Student: Which surface of the target does this minibinder cover?

Tutor: It covers a stretch of strands and adjoining loops on a MATH domain-containing protein from Oryza, where arginines lie near hydrophobic side chains and exposed backbone. All structures and binding effects here are computed, not measured.

Student: The target sequence is: MSSIAWNLTEAISAVHDFKVNGYSATKAGRDGDFRSNRLTVGGYEWEIHYNPVLGNYRIAFKVVFLGPVRSGSVRASFRCRLMQYSTSHWCDINGNKHEIYSTAYWRDASGSKHECKEETVSHNFMFSEESSRWVGLMKHSDLESNSSILADDSFRVRCVIAVLKDQQ

The 75-residue starting binder is: GSRYDVDVSDESPSEARVTVRDLDTPDGEVVMEFFVPADVLDGEVEEPVPLDDDTVEVRIRYPDGRPPLMAVLHL

Co-folded model of the target and the binder:
């Protein structure tokens, strides 16, 4: 990088990796959302919710603000992407192995490669338990036909919550 | 020459993004993208070393002399 950039805004972000086990059961037996543990980002608390049947054809995720409520709104964005299993690994400086999960893709019937696109939603949160809109990630038909993404009735998603800092 | 190009870029304060491209494709198709600790950005990616037909070893060397990060990628 040979240039200096000025930051007009700053955000505090954190990455949250999830494994969804029992995909078939989440799809078949429920109308309700599944919830993560509480997550702390930017001095606020959040949950990520999973809807196995958005519009009866997609898996989807959203973020829910849990507070604390202060003066003004909390401006934040949420994005997520599917990950796929690989047989790859890396070794840290202590020699510990870390399995690699890669950003997911799949090939359609014509052979064209499709990346599982990262979608971002933004929202101004003002009240406890206020949620963003859903991020729809993948159709059931595409997911169920892709064994590198859906394996052992499980899939993995990487989510990012980014909270815009107040200018100060 | 290596068939694969490995690039390391910023992702977040705690993580770097590793992108692997297949140079045997016309547009350098991305075949793997994953995340490692951000201190990897202090290093230099050495040319990937083939181990077999679909496996490469990637080494990231640090100029300060700390042990390299080693990766085995099945592509």
């Amino acid at each position: 990088m040979s240039s200096i950039a000025w930051n007009l805004t700053e955000a505090i972000s954190a990455v949250h990796d999830f494994k969804v086990n029992g995909y078939s059961a989440t799809k078949a037996g429920r109308d309700g959302d599944f919830r993560s543990n509480r997550l702390t980002v930017g001095g606020y608390e959040w949950e990520i919710h999973y809807n196995p049947v958005l519009g009866n054809y997609r898996i989807a995720f959203k973020v829910v603000f849990l507070g604390p409520v202060r003066s003004g709104s909390v401006r934040a964005s949420f994005r997520c992407r599917l990950m796929q299993y690989s047989t790859s690994h890396w070794c840290d400086i202590n020699g510990n192995k870390h399995e690699i999960y890669s950003t997911a893709y799949w090939r359609d019937a014509s052979g064209s490669k499709h990346e599982c696109k990262e979608e971002t939603v933004s929202h101004n949160f003002m009240f406890s338990e206020e949620s963003s809109r859903w991020v729809g990630l993948m159709k059931h038909s595409d997911l169920e036909s892709n064994s590198s993404i859906l394996a052992d009735d499980s899939f993995r998603v990487r989510c990012v919550i980014a909270v815009l800092k107040d200018q100060q | 020459g290596s068939r694969y190009d490995v690039d390391v870029s910023d992702e977040s304060p705690s993580e770097a993004r590793v992108t692997v491209r297949d140079l045997d494709t016309p547009d350098g198709e991305v075949v793997m993208e994953f995340f490692v600790p951000a201190d990897v950005l202090d290093g230099e990616v050495e040319e990937p070393v083939p181990l077999d037909d679909d496996t490469v070893e990637v080494r990231i060397r640090y100029p300060d002399g700390r042990p390299p990060l080693m990766a085995v990628l099945h592509l």

We'll call the best design so far the reference. In binder strand 1, Glu11 forms salt bridges with target Arg79 and Arg81. What does E11R do?

Tutor: It is predicted to be very harmful, and the binder can no longer be placed reliably. Reversing the charge probably turns attraction to those arginines into repulsion. The start remains the reference.

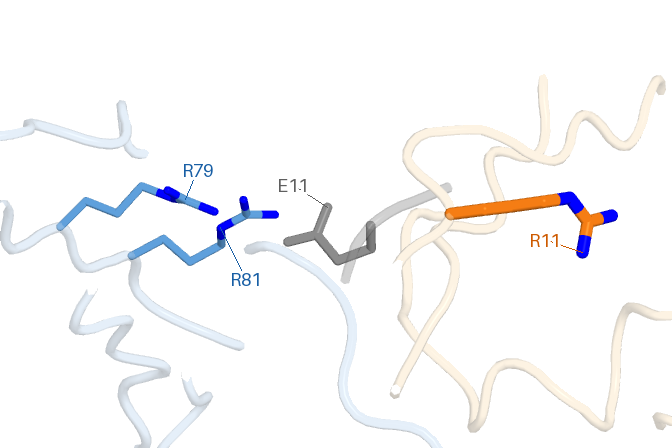
E11R is overlaid on the earlier pose near target Arg79 and Arg81, with the old side chain gray, the new one orange and target residues blue. Each close-up shows one of several predicted models, with close polar atoms joined by dashes; only those that persist from model to model count as bonds in the text.

Student: Next door, binder Ser12 has no consistent target contact. What about S12V?

Tutor: Predicted affinity increases. Valine rests against target Val15 and Val160, so the gain likely comes from covering a small hydrophobic patch. This design becomes the reference.

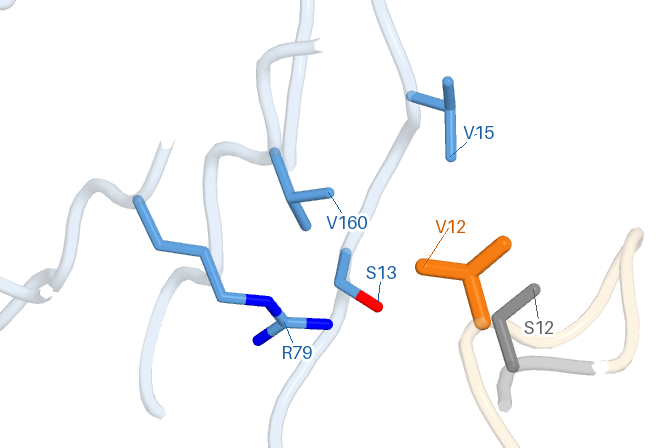
S12V is shown with target Ser13, Val15, Arg79 and Val160.

Student: Binder Glu11 now pairs with target Arg79 but also lies near target Glu118. How does E11D fare?

Tutor: The predicted effect is positive, and the mutation is kept. Aspartate bridges target Arg79 and Arg158, without the close approach to Glu118. The shorter side chain seems to position the same charge better.

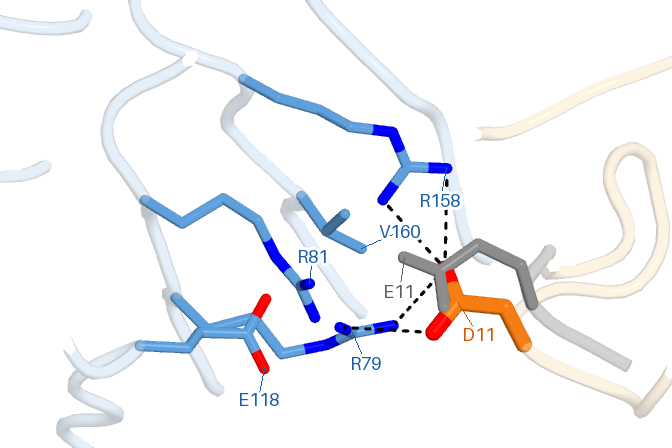
E11D is shown with target Arg79, Arg81, Glu118, Arg158 and Val160.

Student: Tyr62, in a binder loop, makes no lasting contact with the target. What happens with Y62R?

Tutor: Predicted affinity decreases, so tyrosine stays. Arginine only grazes target Ile93, while binder Phe34 and Val40 gain contacts with target Ser102 and Trp90, respectively. These contacts don't explain the decline.

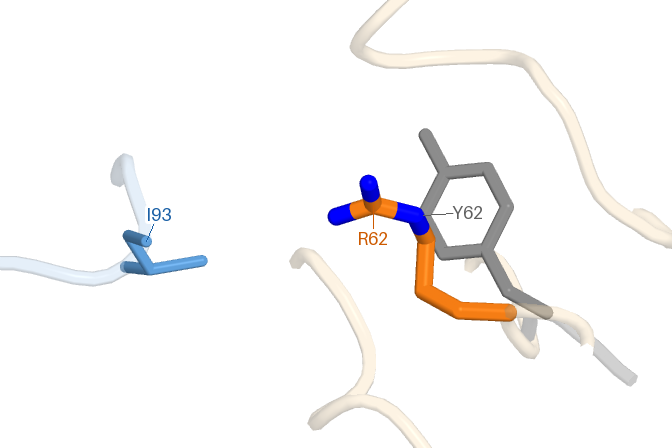
Y62R appears beside target Ile93.

Student: In binder strand 6, Met70 shares a backbone hydrogen bond with target Cys91. And M70S?

Tutor: It is predicted to be harmful and is dropped. Serine keeps that bond, but binder Glu29 loses its salt bridge to target Arg107, and binder Val30 its hydrogen bond to target Lys113. Methionine may help support the binder's overall shape.

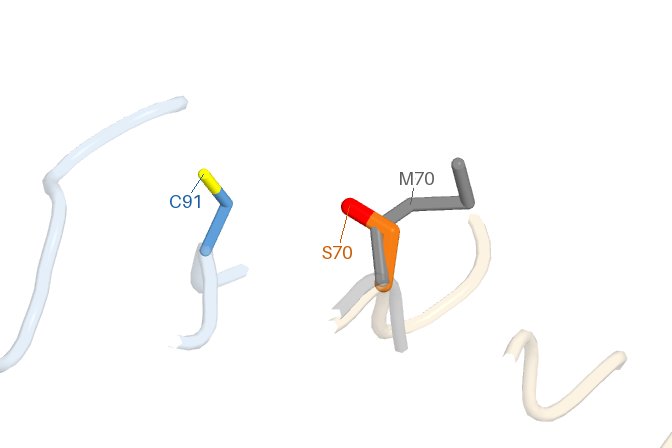
M70S appears beside target Cys91.

Student: Binder loop residue Pro67 sits against target Ile93. What comes of P67I?

Tutor: It is predicted to be helpful. Isoleucine itself only brushes target Asp92 and Ile93, but binder Tyr62 and Arg66 now settle against Ile93. The benefit may come from a rearranged loop. The reference now carries S12V, E11D and P67I.

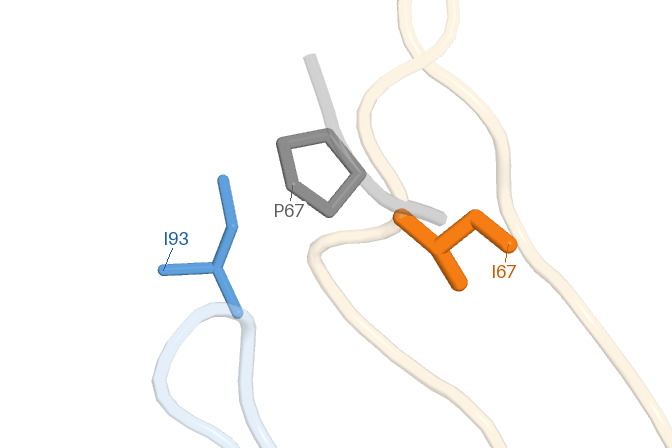
P67I is drawn with target Ile93.

Student: Leu69, in binder strand 6, lies against target Trp90. How about L69M?

Tutor: The predicted effect is negative, so leucine remains. Methionine still meets Trp90, but binder Tyr62 and Arg66 lose their contacts with target Ile93. Branched leucine may brace the neighboring loop better than flexible methionine does.

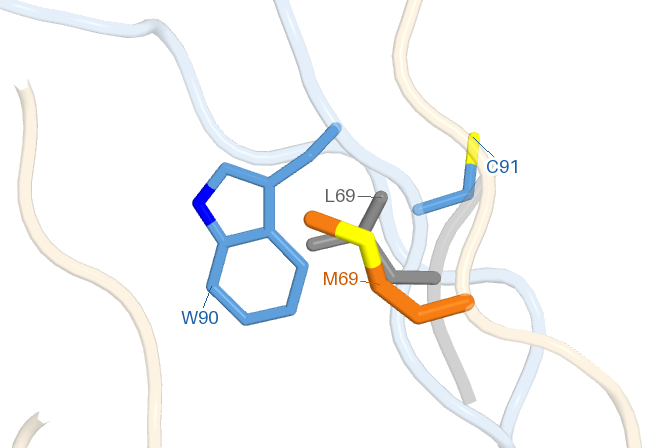
L69M is drawn with target Trp90 and Cys91.

Student: Arg17, in binder strand 2, is near the like charges of target Arg79 and Arg81. What does R17G do?

Tutor: Predicted affinity decreases sharply, and the reference stands. Glycine has no stable target contact, and losses elsewhere include the salt bridge from binder Asp11 to target Arg158. Glycine often destabilizes strands, which could outweigh any relief from repulsion, though arginine itself may also matter.

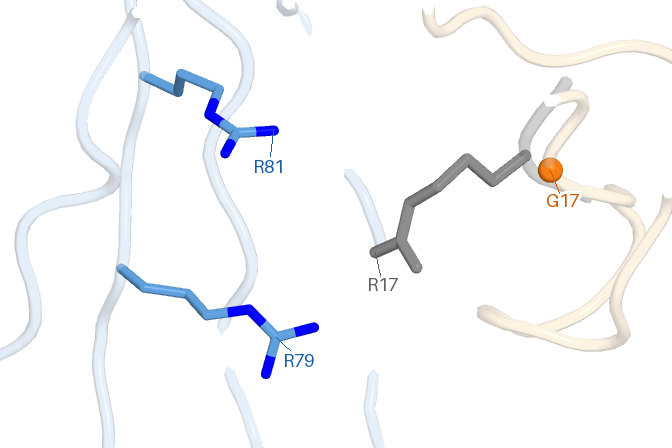
R17G is shown near target Arg79 and Arg81.

Student: Binder Asp11 pairs with target Arg79 and Arg158. What if D11E restores glutamate in this reference?

Tutor: That is predicted to be harmful. Glutamate keeps only the Arg79 bridge, supporting the idea that aspartate's length suits the space between these arginines. Aspartate stays.

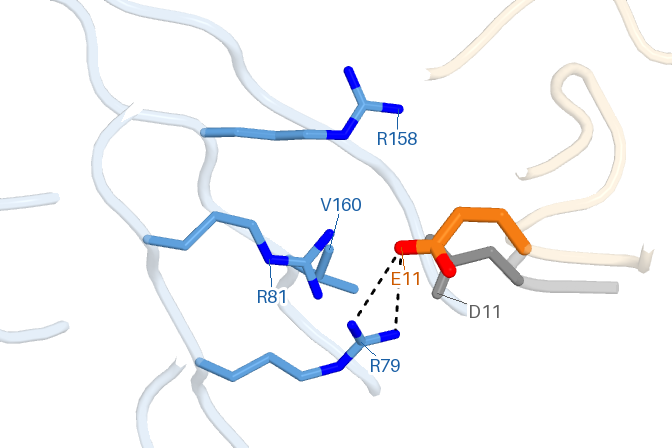
D11E is shown with target Arg79, Arg81, Arg158 and Val160.

Student: Binder loop residue Val30 has a backbone hydrogen bond to target Lys113. What is the effect of V30T?

Tutor: The predicted effect is negative, and valine is retained. Threonine only skims target Ala104 and Tyr105, the Lys113 bond is gone, and binder Phe35 loses contact with target Arg81 and Met83. Although similar in size, the more polar residue may shift how the loop and following strand sit.

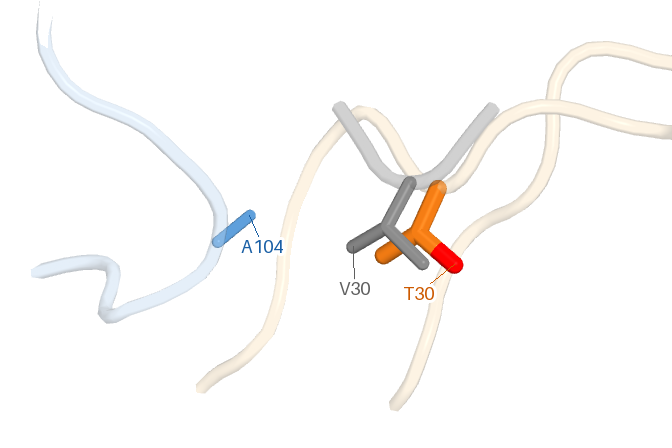
V30T appears beside target Ala104.

Student: Met32, in binder strand 3, lightly contacts target Ser86, Ser88, Ile100 and Ser102. What about M32K?

Tutor: It is predicted to be strongly harmful and is not kept. Lysine stays near the serines but trades Ile100 for target Ala104, while binder Val12, Glu15 and Phe35 all lose some packing. A charge may be poorly tolerated in this partly covered position.

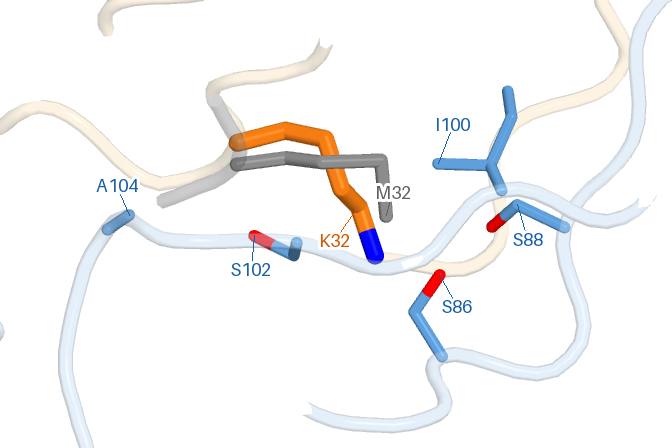
M32K is drawn with target Ser86, Ser88, Ile100, Ser102 and Ala104.

Student: Glu15, in binder strand 2, touches target Val15 and forms a salt bridge with target Arg158. How does E15Q compare?

Tutor: Predicted affinity decreases, so glutamate stays. Glutamine still touches Val15 but offers Arg158 a hydrogen bond in place of the salt bridge. Since the shapes are so alike, the missing charge is the likely cause.

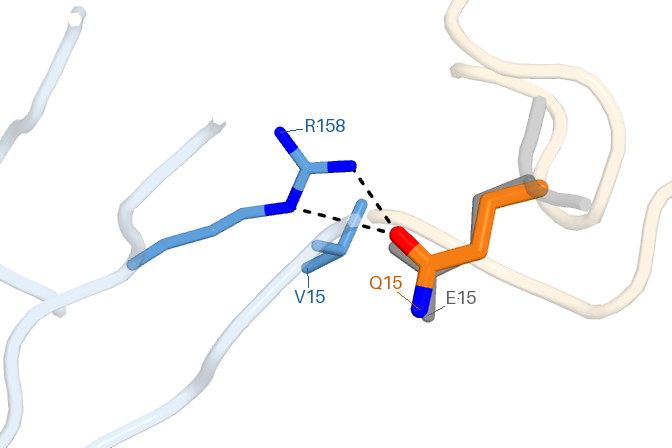
E15Q is drawn with target Val15 and Arg158.

Student: Binder loop residue Pro68 has only glancing contact with target Trp90, Cys91, Asp92 and Ile93. And P68N?

Tutor: The predicted effect is strongly negative, and proline remains. Asparagine makes a backbone-to-backbone hydrogen bond with Ile93, yet binder Phe35 comes away from target Arg81 and Met83. Proline's rigidity may be worth more than the added bond.

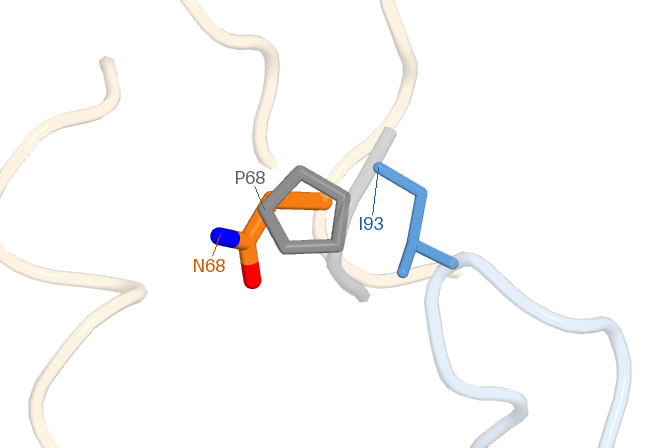
P68N appears beside target Ile93.

Student: Glu33, in binder strand 3, has a salt bridge to target Arg81 and hydrogen bonds to target Ser102 and Thr103, and it also rests on Thr103. What does E33Y do?

Tutor: Predicted affinity decreases greatly, leaving the reference unchanged. Tyrosine hydrogen-bonds to Arg81 and lies against it, Thr103 and target Ala104, but the salt bridge and the bonds to Ser102 and Thr103 disappear. Aromatic packing apparently cannot replace that charge and backbone pairing.

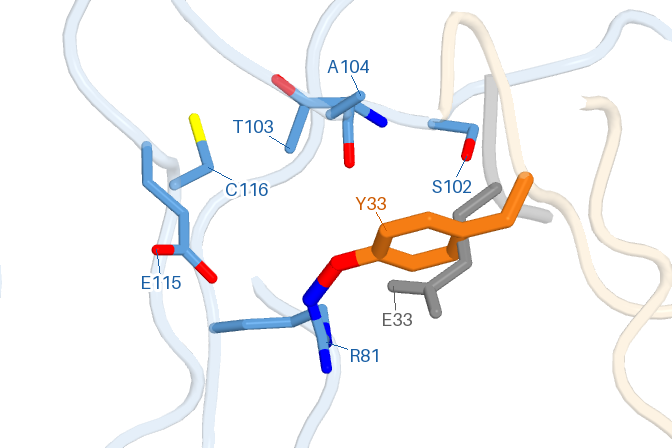
E33Y is shown with target Arg81, Ser102, Thr103, Ala104, Glu115 and Cys116.

Student: Binder Arg17 still lies near target Arg79 and Arg81. What happens with R17Y?

Tutor: It is predicted to be very harmful, so arginine stays. Tyrosine finds no consistent partner, and binder Phe35 loses contact with target Arg81. Tyrosine suits strands, so glycine's flexibility cannot account for both results here. Arginine may organize nearby acidic binder residues, but its target contacts don't explain its value.

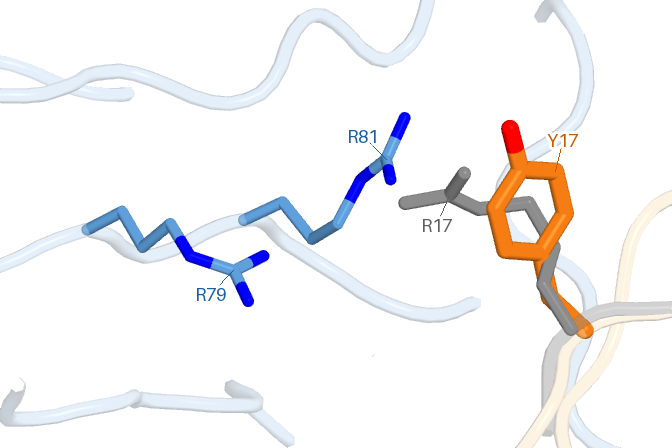
R17Y is shown near target Arg79 and Arg81.

Student: Leu73, in binder strand 6, just reaches target Ser88 and Ile100. How does L73Q fare?

Tutor: The predicted effect is large and negative, and the mutation is discarded. No reliable bound arrangement emerges. Leucine may belong to the binder's hydrophobic core, where a polar amide would fit poorly.

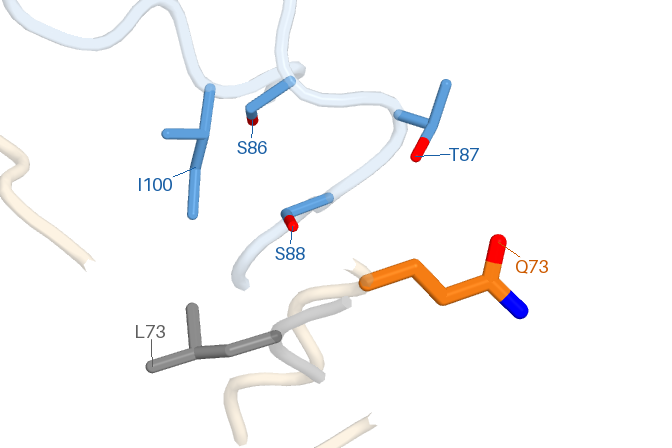
L73Q is overlaid on the earlier pose with target Ser86, Thr87, Ser88 and Ile100.

Student: Binder loop residue Ile67 brushes target Asp92 and Ile93. What about I67A?

Tutor: Predicted affinity decreases, and isoleucine stays. Alanine sits directly against Ile93, as proline did, but binder Tyr62 and Arg66 lose their contacts with it. Across all three residues, the way position 67 arranges its neighbors seems more important than its own contact.

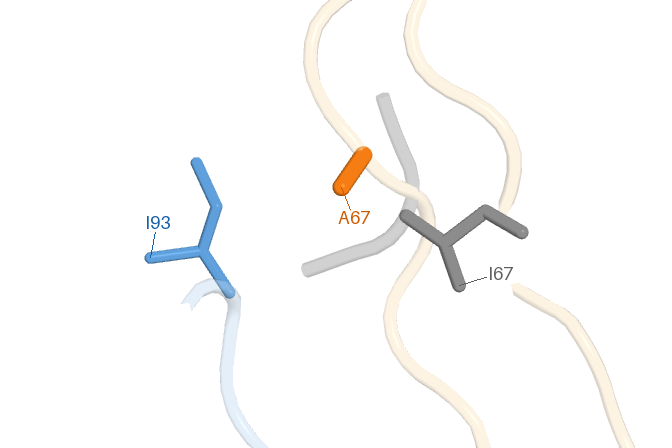
I67A is drawn with target Ile93.

Student: Which design is best overall?

Tutor: The one carrying E11D, S12V and P67I. Together they are predicted to be very helpful relative to the start, and the interface is modelled with confidence. Its sequence is: GSRYDVDVSDDVPSEARVTVRDLDTPDGEVVMEFFVPADVLDGEVEEPVPLDDDTVEVRIRYPDGRIPLMAVLHL

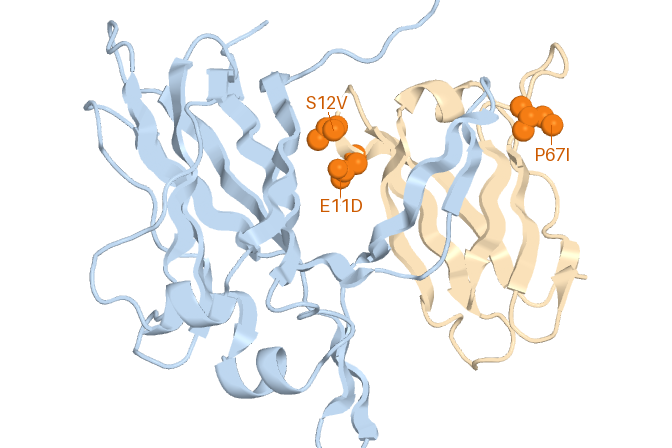
The final complex has the target in pale blue and the binder in pale orange, with the side chains from E11D, S12V and P67I as orange spheres.

Student: So what does this target want from a binder?

Tutor: The predictions favor acidic side chains facing its arginines: a short aspartate at binder position 11 for target Arg79 and Arg158, glutamate at 15 for Arg158, and glutamate at 33 for Arg81. Beside them, they favor a small hydrophobic residue, valine, at binder position 12 against target Val160.

Backbone pairing also carries the modelled interface, joining binder Glu33, Met70 and Val72 to target Thr103, Cys91 and His89, respectively. Nonpolar packing fills it out. Binder Phe34 meets target Ile100, binder Phe35 covers target Arg81, Met83 and Arg158, and binder Val36, Pro37, Leu69 and Ala71 gather around target Trp90. Isoleucine is preferred at binder position 67, apparently because it lets Tyr62 and Arg66 reach target Ile93.

The predictions argue against reversing or removing those negative charges, and even against the mild swaps V30T and L69M. They also favor keeping binder Arg17, Met32, Tyr62, Pro68, Met70 and Leu73. A side chain that makes little contact with the target, or sits near a like charge, is not necessarily free to change.